Client: My target is the SufBD family protein PH0883 from Pyrococcus horikoshii: MLLNGEDGSMTIKINHVKEYEALVEIYKKEGLDTSLFGNRIAAIIISGDKIIGLNSVPGVKIRGEEVENGVKADIEIADNVKLPFPIHLCTGYLRSEGYQKVIFNIKIGKNSIVKFTSHCIFPYAKDFSHEALTSIKVGENSWVSYEDEHIHGEGVRMISKTEIELNKNARYTGKFSLTKHRAKELKLEMIANLGERSVLELESKVKAVKDDSVEVREVAYLKGAYSRANLKSTVIAFDEARANVVNEAYGFGDYAKGHVECHEIVKGNADVQTVPLLRVKNDKAELTHEASIGRINEAQLMQLMAKGLTDEEATELIIRGLLGEY

My starting nanobody is: EVQLVESGGGLVQPGGSLTLSCAASGFTFSSYALAWYRQAPGKKRELVAGITSGGSTVYMDSVKGRFTISRDNAKNSVYLQMNSLRAEDTAVYYCAAIVWYTGRYSYWGQGTLVTVSS

This is the structural model for those sequences.
Amino acid sequence: MLLNGEDGSMTIKINHVKEYEALVEIYKKEGLDTSLFGNRIAAIIISGDKIIGLNSVPGVKIRGEEVENGVKADIEIADNVKLPFPIHLCTGYLRSEGYQKVIFNIKIGKNSIVKFTSHCIFPYAKDFSHEALTSIKVGENSWVSYEDEHIHGEGVRMISKTEIELNKNARYTGKFSLTKHRAKELKLEMIANLGERSVLELESKVKAVKDDSVEVREVAYLKGAYSRANLKSTVIAFDEARANVVNEAYGFGDYAKGHVECHEIVKGNADVQTVPLLRVKNDKAELTHEASIGRINEAQLMQLMAKGLTDEEATELIIRGLLGEY
Amino acid sequence: EVQLVESGGGLVQPGGSLTLSCAASGFTFSSYALAWYRQAPGKKRELVAGITSGGSTVYMDSVKGRFTISRDNAKNSVYLQMNSLRAEDTAVYYCAAIVWYTGRYSYWGQGTLVTVSS
Repeated sequence: MLLNGEDGSMTIKINHVKEYEALVEIYKKEGLDTSLFGNRIAAIIISGDKIIGLNSVPGVKIRGEEVENGVKADIEIADNVKLPFPIHLCTGYLRSEGYQKVIFNIKIGKNSIVKFTSHCIFPYAKDFSHEALTSIKVGENSWVSYEDEHIHGEGVRMISKTEIELNKNARYTGKFSLTKHRAKELKLEMIANLGERSVLELESKVKAVKDDSVEVREVAYLKGAYSRANLKSTVIAFDEARANVVNEAYGFGDYAKGHVECHEIVKGNADVQTVPLLRVKNDKAELTHEASIGRINEAQLMQLMAKGLTDEEATELIIRGLLGEY
Repeated sequence: EVQLVESGGGLVQPGGSLTLSCAASGFTFSSYALAWYRQAPGKKRELVAGITSGGSTVYMDSVKGRFTISRDNAKNSVYLQMNSLRAEDTAVYYCAAIVWYTGRYSYWGQGTLVTVSS
């Protein structure tokens, strides 16, 4: 059955009850917000190459198309829309092996405030490749928040490419987190073009363990006058993990201001390389960077554990101290 | 595949001694901190002794001066020398290789029983 949430006038019925229920149970088990499956939430729920749930609300039009090995979705937010609840993007793959490609085209109108909550749910993956292509265009004076937290099995290869366009006075805050589950092989690329007085804030946090391989590239083109960008990447790498992080900022607009932060926490034989690339193309633009590298003190960690802290509690305290997060 | 195999447990009289051994395979042993944990019936598992990758040692208070942890990176082994044993030391002892993050990927042995009884 083809699902189409046209004009926000209909609630889309679930075509695959068993798979839908499995996704809800995984959210519950992992402590994710199950209210995102509510009937007042604009949402697209994907499992494999099928759309298994689709709901639109006033001001939000979601259209999905099932394609070979995946889904293509167009998401449009009208002008002057301020949503009380997030828009839910659920991308599931419940088999152990295979390939999935998802394409999201997102367009936000003028003077709108919206939040996206995105989850990729691959808990049983042992040999699975996931490709995501996302285009986000933010209209004038709009404020978009996009939070992305992933549940992965032990064998995920993920490539994610996101392009962001910010019109005049637009604001985008993006957060990506993969710290509780195995990264295995992860390639993230985010490229943003900033218009006049627009603001970009990107934060990515990735933990790499065992033989994981992580590549992160975040790019801000500060084209408009008074545009501002803050790019923050945190990499925690243990064992024999490898991570390469490149944060780029290009100052074109008058009084454009960019800041890049790279934070590394390393243990064992892990190899982390972080590279800021800052190019000032206008003598009135200002670009800065900050980096920190910390190594876990094993003796201190063990002393905390000998005093009764769990290994998780002691590790969290040491990491917070290294990152300056009290 | 990662393996940690404990040996050396058994029945011993109060005041006696035992040496526990743990043979490891399937990972880069020298890069990990090693620890001995124990669990008595009805109690939570507790850290008894730890040794960092660099050789520094940590002990729970009740075993300080009686127990000694050591490691041999050439043999991929960690040892616990237990002296002046008491009835309260009766427990299943576990060898663990500790990865310094949330603990999700720490490796554990199956355990070896130590009984201190006359």

How does it sit?

Consultant: It has no reliably predicted position on the target. Every structure and outcome here is a computational prediction rather than a measurement. Numbering runs sequentially along each chain, not by an antibody scheme.

Client: The first step is Val99Leu/Arg104Lys/Ser106Arg in the binder's CDR3. What happens?

Consultant: The original residues have no dependable contacts, and the variant ranks just as poorly. It remains unplaced, so the starting design stays as the baseline.

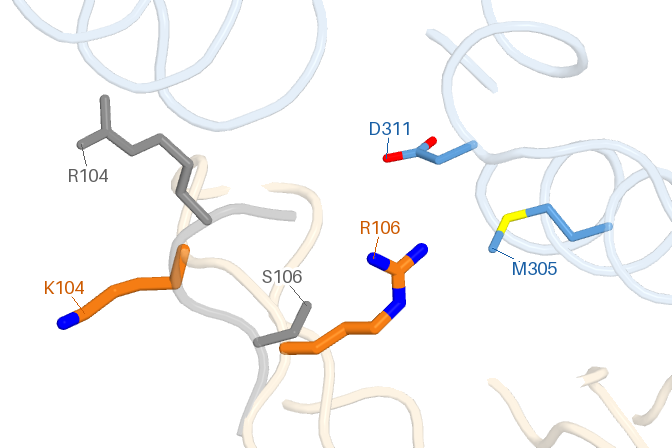
Arg104Lys/Ser106Arg near target Met305 and Asp311, with the old binder overlaid on the new pose, old side chains gray, new ones orange and target residues blue. Throughout, dashed lines are the polar contacts of just the one model drawn; a bond that most other predictions lack is treated as absent in the text.

Client: What about Ser53Tyr/Tyr101Phe, in CDR2 and CDR3?

Consultant: Neither position has a known partner, and the ranking stays equally low. Adding a ring at one and removing a hydroxyl at the other yields no trustworthy pose.

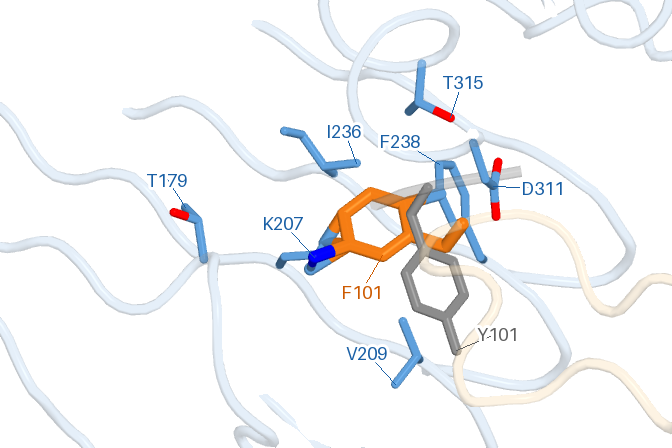
Tyr101Phe with target residues including Val209, Ile236, Phe238 and Asp311.

Client: And Val99Thr alone?

Consultant: Val99 has no established contact, and the design fares no better. Threonine adds polarity in a similar shape, but placement stays uncertain.

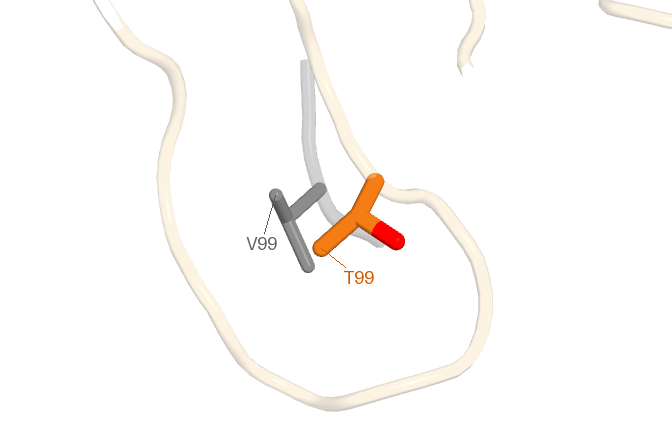
Val99Thr, with the old binder overlaid on the new pose and no target residue nearby.

Client: Suppose CDR1 changes too, with Ser31Arg/Val99Thr?

Consultant: Again there are no reliable contacts to lose. This ranks equally poorly and remains unplaced, but it is carried forward as the baseline.

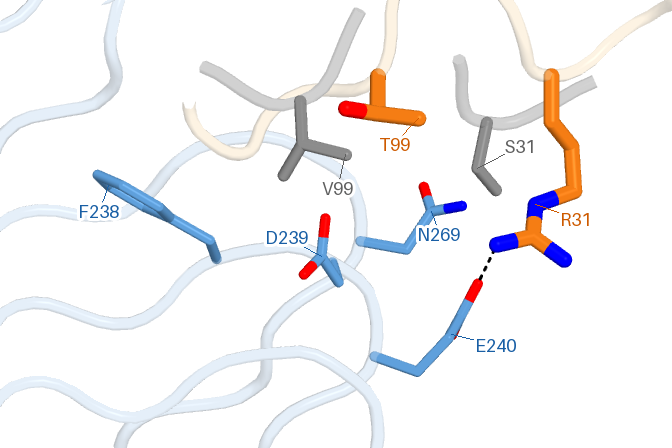
Ser31Arg/Val99Thr with target Phe238, Asp239, Glu240 and Asn269.

Client: What does Ser53Arg/Ser56Thr/Lys64Glu do?

Consultant: None of these has a defined partner beforehand. The variant is predicted to bind far more tightly and becomes the baseline. In CDR2, Arg53 forms a salt bridge with target Glu298, and Thr56 rests against Ala299 on the same helix. Framework Glu64 makes no consistent contact. The CDR2 pair plausibly anchors the pose, though no substitution is isolated.

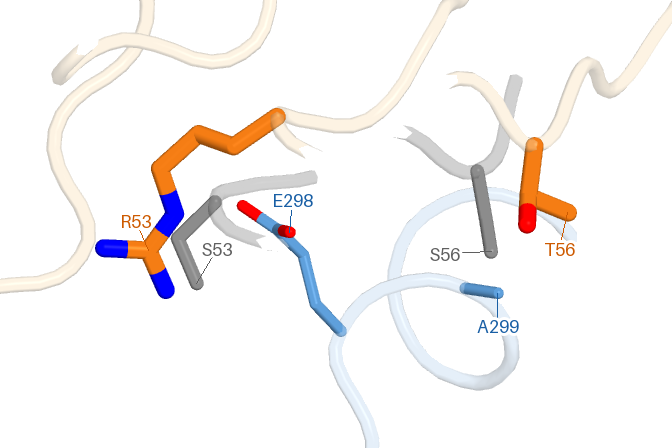
Ser53Arg/Ser56Thr with target Glu298 and Ala299.

Client: How about Ile98Phe in CDR3?

Consultant: Ile98 grazes target Met302. This substitution is expected to reduce affinity greatly, and the binder loses its defined position. A rigid ring may be too bulky here.

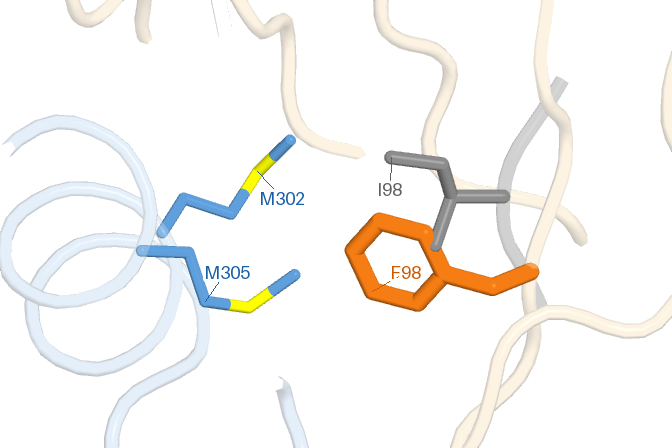
Ile98Phe with target Met302 and Met305.

Client: Further along that loop, what about Gly103Pro/Arg104Asn/Tyr105Trp?

Consultant: All three lack persistent target contacts, and replacing them ranks lower. Pro103 brushes target Glu312, while Trp105 and, faintly, Asn104 meet target Lys210. Binder Ala33 loses its packing against target Met302, and binder Arg53 approaches the target's like-charged Arg295. Those shifts may outweigh the gains.

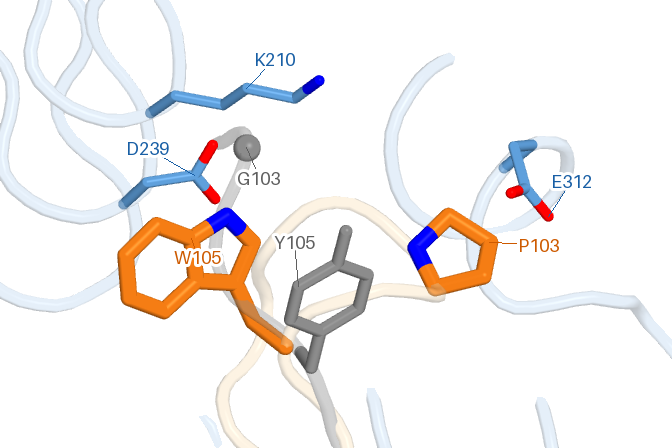
Gly103Pro/Tyr105Trp with target Lys210, Asp239 and Glu312, the old binder overlaid on the new pose.

Client: And Ala35Gly/Arg104Asn/Tyr105Trp?

Consultant: Of these, only Ala35 in CDR1 reaches the target, just touching Met302. The combination is predicted to destabilize the complex severely. No credible pose remains, so contacts cannot show which substitution is responsible.

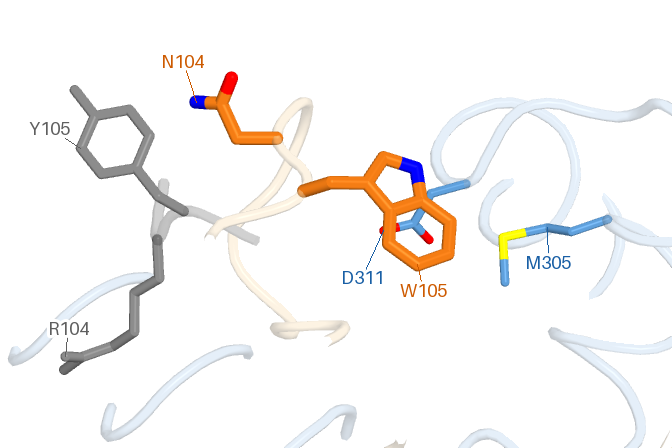
Arg104Asn/Tyr105Trp with target Met305 and Asp311, the old binder overlaid on the new pose.

Client: What comes of Ala33Ser/Ile98Lys/Thr102Arg/Gly103Pro?

Consultant: Ala33 and, lightly, Ile98 touch target Met302. Thr102 lies against target Val209 and hydrogen-bonds to Asp239, while Gly103 has no partner. The variant is predicted to bind more weakly, so the baseline stands.

Ser33 hydrogen-bonds to target Glu298 but leaves Met302, and Lys98 only skims target Met305. Arg102 forms salt bridges with target Asp239 and Glu240, and Pro103 meets target Asp311. Binder Trp100 shifts, losing its hydrogen bond to target Glu298 and its packing against Leu301. The new polar contacts may not repay the lost helix packing.

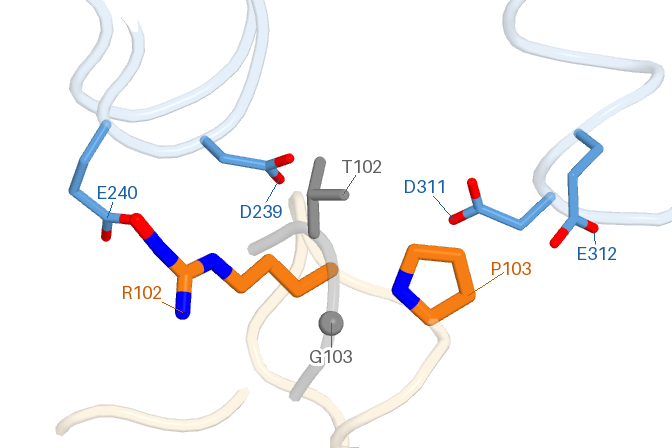
Thr102Arg/Gly103Pro with target Asp239, Glu240, Asp311 and Glu312, the old binder overlaid on the new pose.

Client: What does Tyr105Trp do by itself?

Consultant: Tyr105 has no lasting contact, and predicted affinity is essentially unchanged. The larger ring finds no partner either, and the step is not kept.

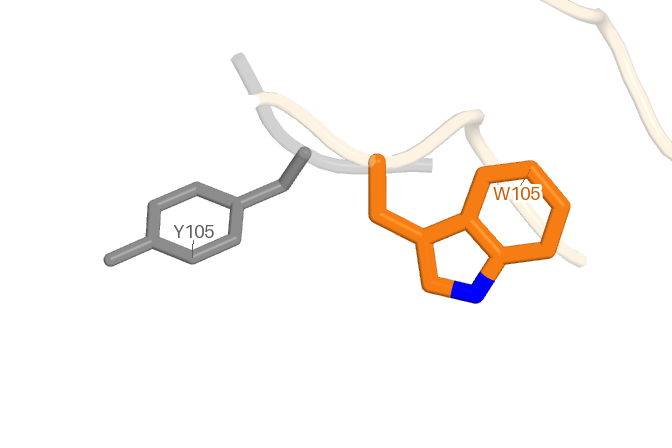
Tyr105Trp, with no target residue close enough to draw.

Client: And Ala33Thr/Ile98Lys/Gly103Pro/Tyr105Trp?

Consultant: Beforehand, only Ala33 and Ile98 touch the target, both at Met302. This set is expected to enhance affinity and becomes the baseline. Thr33 hydrogen-bonds to target Glu298 while staying against Met302, and Lys98 forms a salt bridge with target Asp311. Pro103 rests on target Glu312.

Trp105 now covers target Met302 and Met305, taking over from binder Trp100, which gains contacts with target Lys267 and Ile296. Since Tyr105Trp alone is neutral, the substitutions probably cooperate to reseat CDR3.

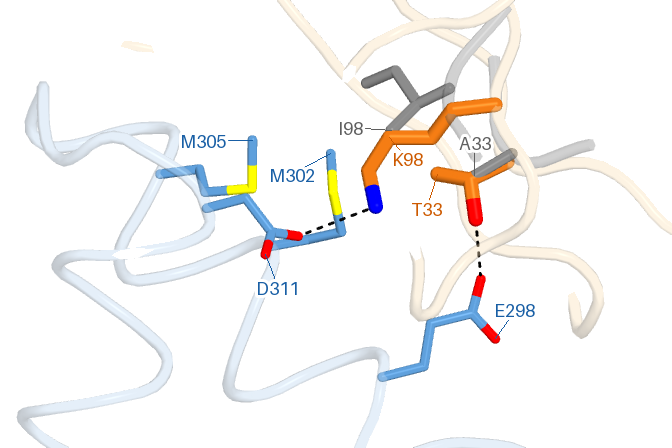
Ala33Thr/Ile98Lys with target Glu298, Met302, Met305 and Asp311.

Client: From there, what about Ala35Gly/Ser106Asp?

Consultant: Neither residue now engages the target, and the pair ranks about level with the baseline, which stays. The replacements make no contacts either, although binder Tyr101 picks up a hydrogen bond to target Asn269.

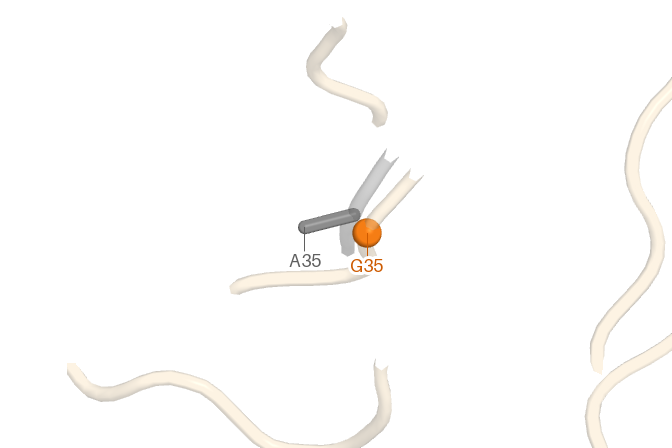
Ala35Gly, with no target residue nearby.

Client: How does Thr56Leu fare?

Consultant: Thr56 sits against target Ala299. Predicted binding hardly moves, and threonine stays. Leucine makes the same contact, suggesting that this spot does not need a hydroxyl.

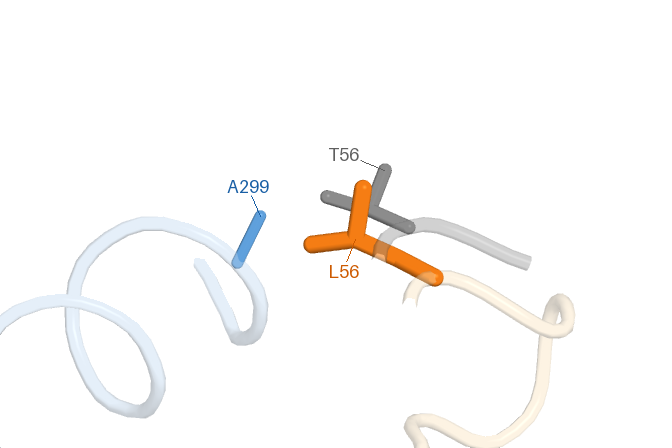
Thr56Leu with target Ala299.

Client: And Thr33Ser?

Consultant: Thr33 hydrogen-bonds to target Glu298 and presses against Met302. The serine variant ranks far lower and has no dependable pose. Only a methyl group is removed, so its nonpolar contact probably matters. That fits the earlier steps, where alanine and threonine both pack against that methionine and serine does not.

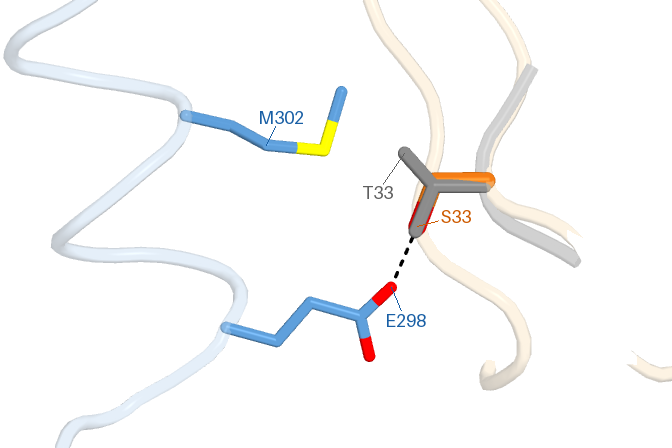
Thr33Ser with target Glu298 and Met302.

Client: What about Ser106Asp on its own?

Consultant: Ser106 has no regular partner on the target. The substitution is predicted to stabilize the complex slightly and joins the baseline. Asp106 has no partner either, so contacts do not explain the gain.

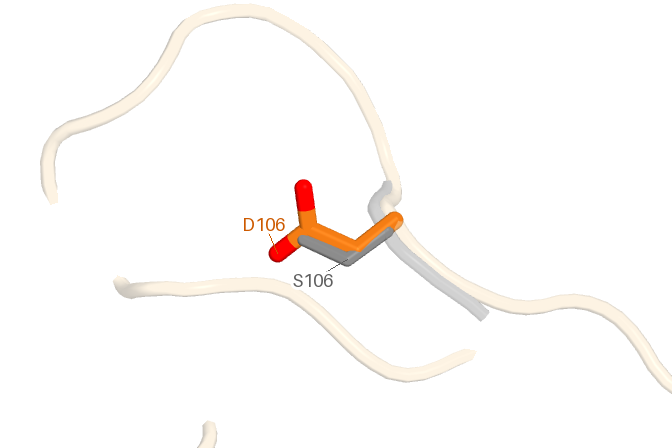
Ser106Asp, with no target residue within drawing range.

Client: What happens with Arg31Lys/Thr102Arg?

Consultant: Arg31 makes no sustained contact, and Thr102 now just brushes target Asp311. The pair ranks slightly higher and is carried forward. Lys31 stays off the interface, Arg102 lightly touches target Asp239, Glu240 and Asp311, and binder Pro103 gains packing against that same Asp311. Positive charge near these acids may help, though the two substitutions are not separated.

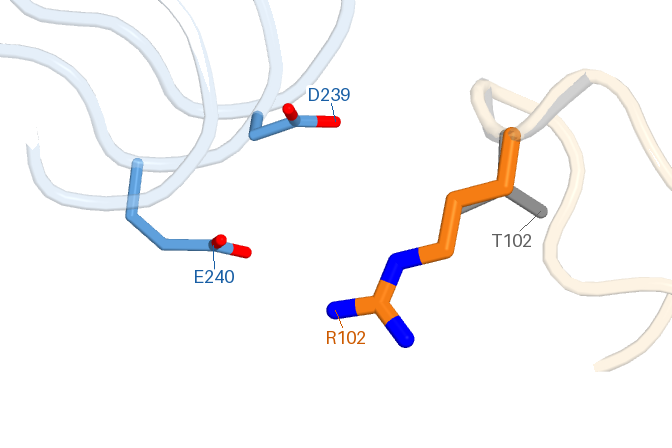
Thr102Arg with target Asp239 and Glu240.

Client: And Ala35Gly/Thr99Ile/Arg104Gly?

Consultant: None of the three holds a target contact. This variant is predicted to bind slightly more weakly and is dropped. The Gly104 backbone hydrogen-bonds to target Asp311, but binder Pro103 loses its packing there. Added glycines may make the loops too flexible.

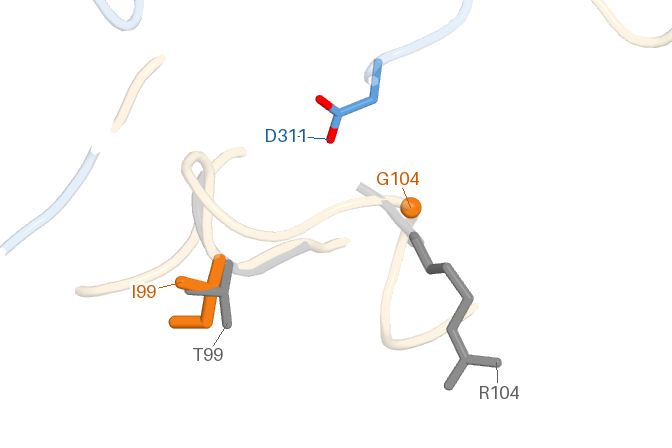
Thr99Ile/Arg104Gly with target Asp311.

Client: Which design is best overall?

Consultant: The one carrying Ser31Lys/Ala33Thr/Ser53Arg/Ser56Thr/Lys64Glu/Ile98Lys/Val99Thr/Thr102Arg/Gly103Pro/Tyr105Trp/Ser106Asp. It ranks far higher than the start, and its interface is predicted with moderate confidence.

Its sequence is: EVQLVESGGGLVQPGGSLTLSCAASGFTFSKYTLAWYRQAPGKKRELVAGITRGGTTVYMDSVEGRFTISRDNAKNSVYLQMNSLRAEDTAVYYCAAKTWYRPRWDYWGQGTLVTVSS

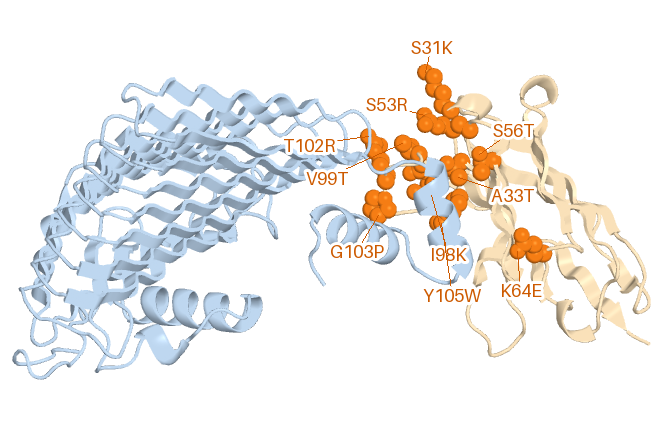
The whole final complex, with the target pale blue, the binder pale orange and side chains that differ from the start as orange spheres.

Client: So what does this target want from a binder?

Consultant: The predictions favor nonpolar cover for the target's helical surface around Met302 and Met305, flanked by salt bridges. Binder Arg53 supplies positive charge for target Glu298, and binder Lys98 does so for target Asp311. Between them, binder position 33 suits threonine, which both hydrogen-bonds and packs. Trp105 spans the two methionines, though only alongside its companion substitutions.

Around that core, the binder's aromatic Trp100 and Tyr101 lie against target Lys267 and Gly268, and Pro103 meets target Asp311 and Glu312. The binder's nonpolar Leu47 and Val58 cover target Ala306, while position 56 accepts threonine or leucine against target Ala299.

The predictions argue against serine at binder position 33 and phenylalanine at 98. They also disfavor combinations that gain peripheral contacts while giving up packing on the central helix.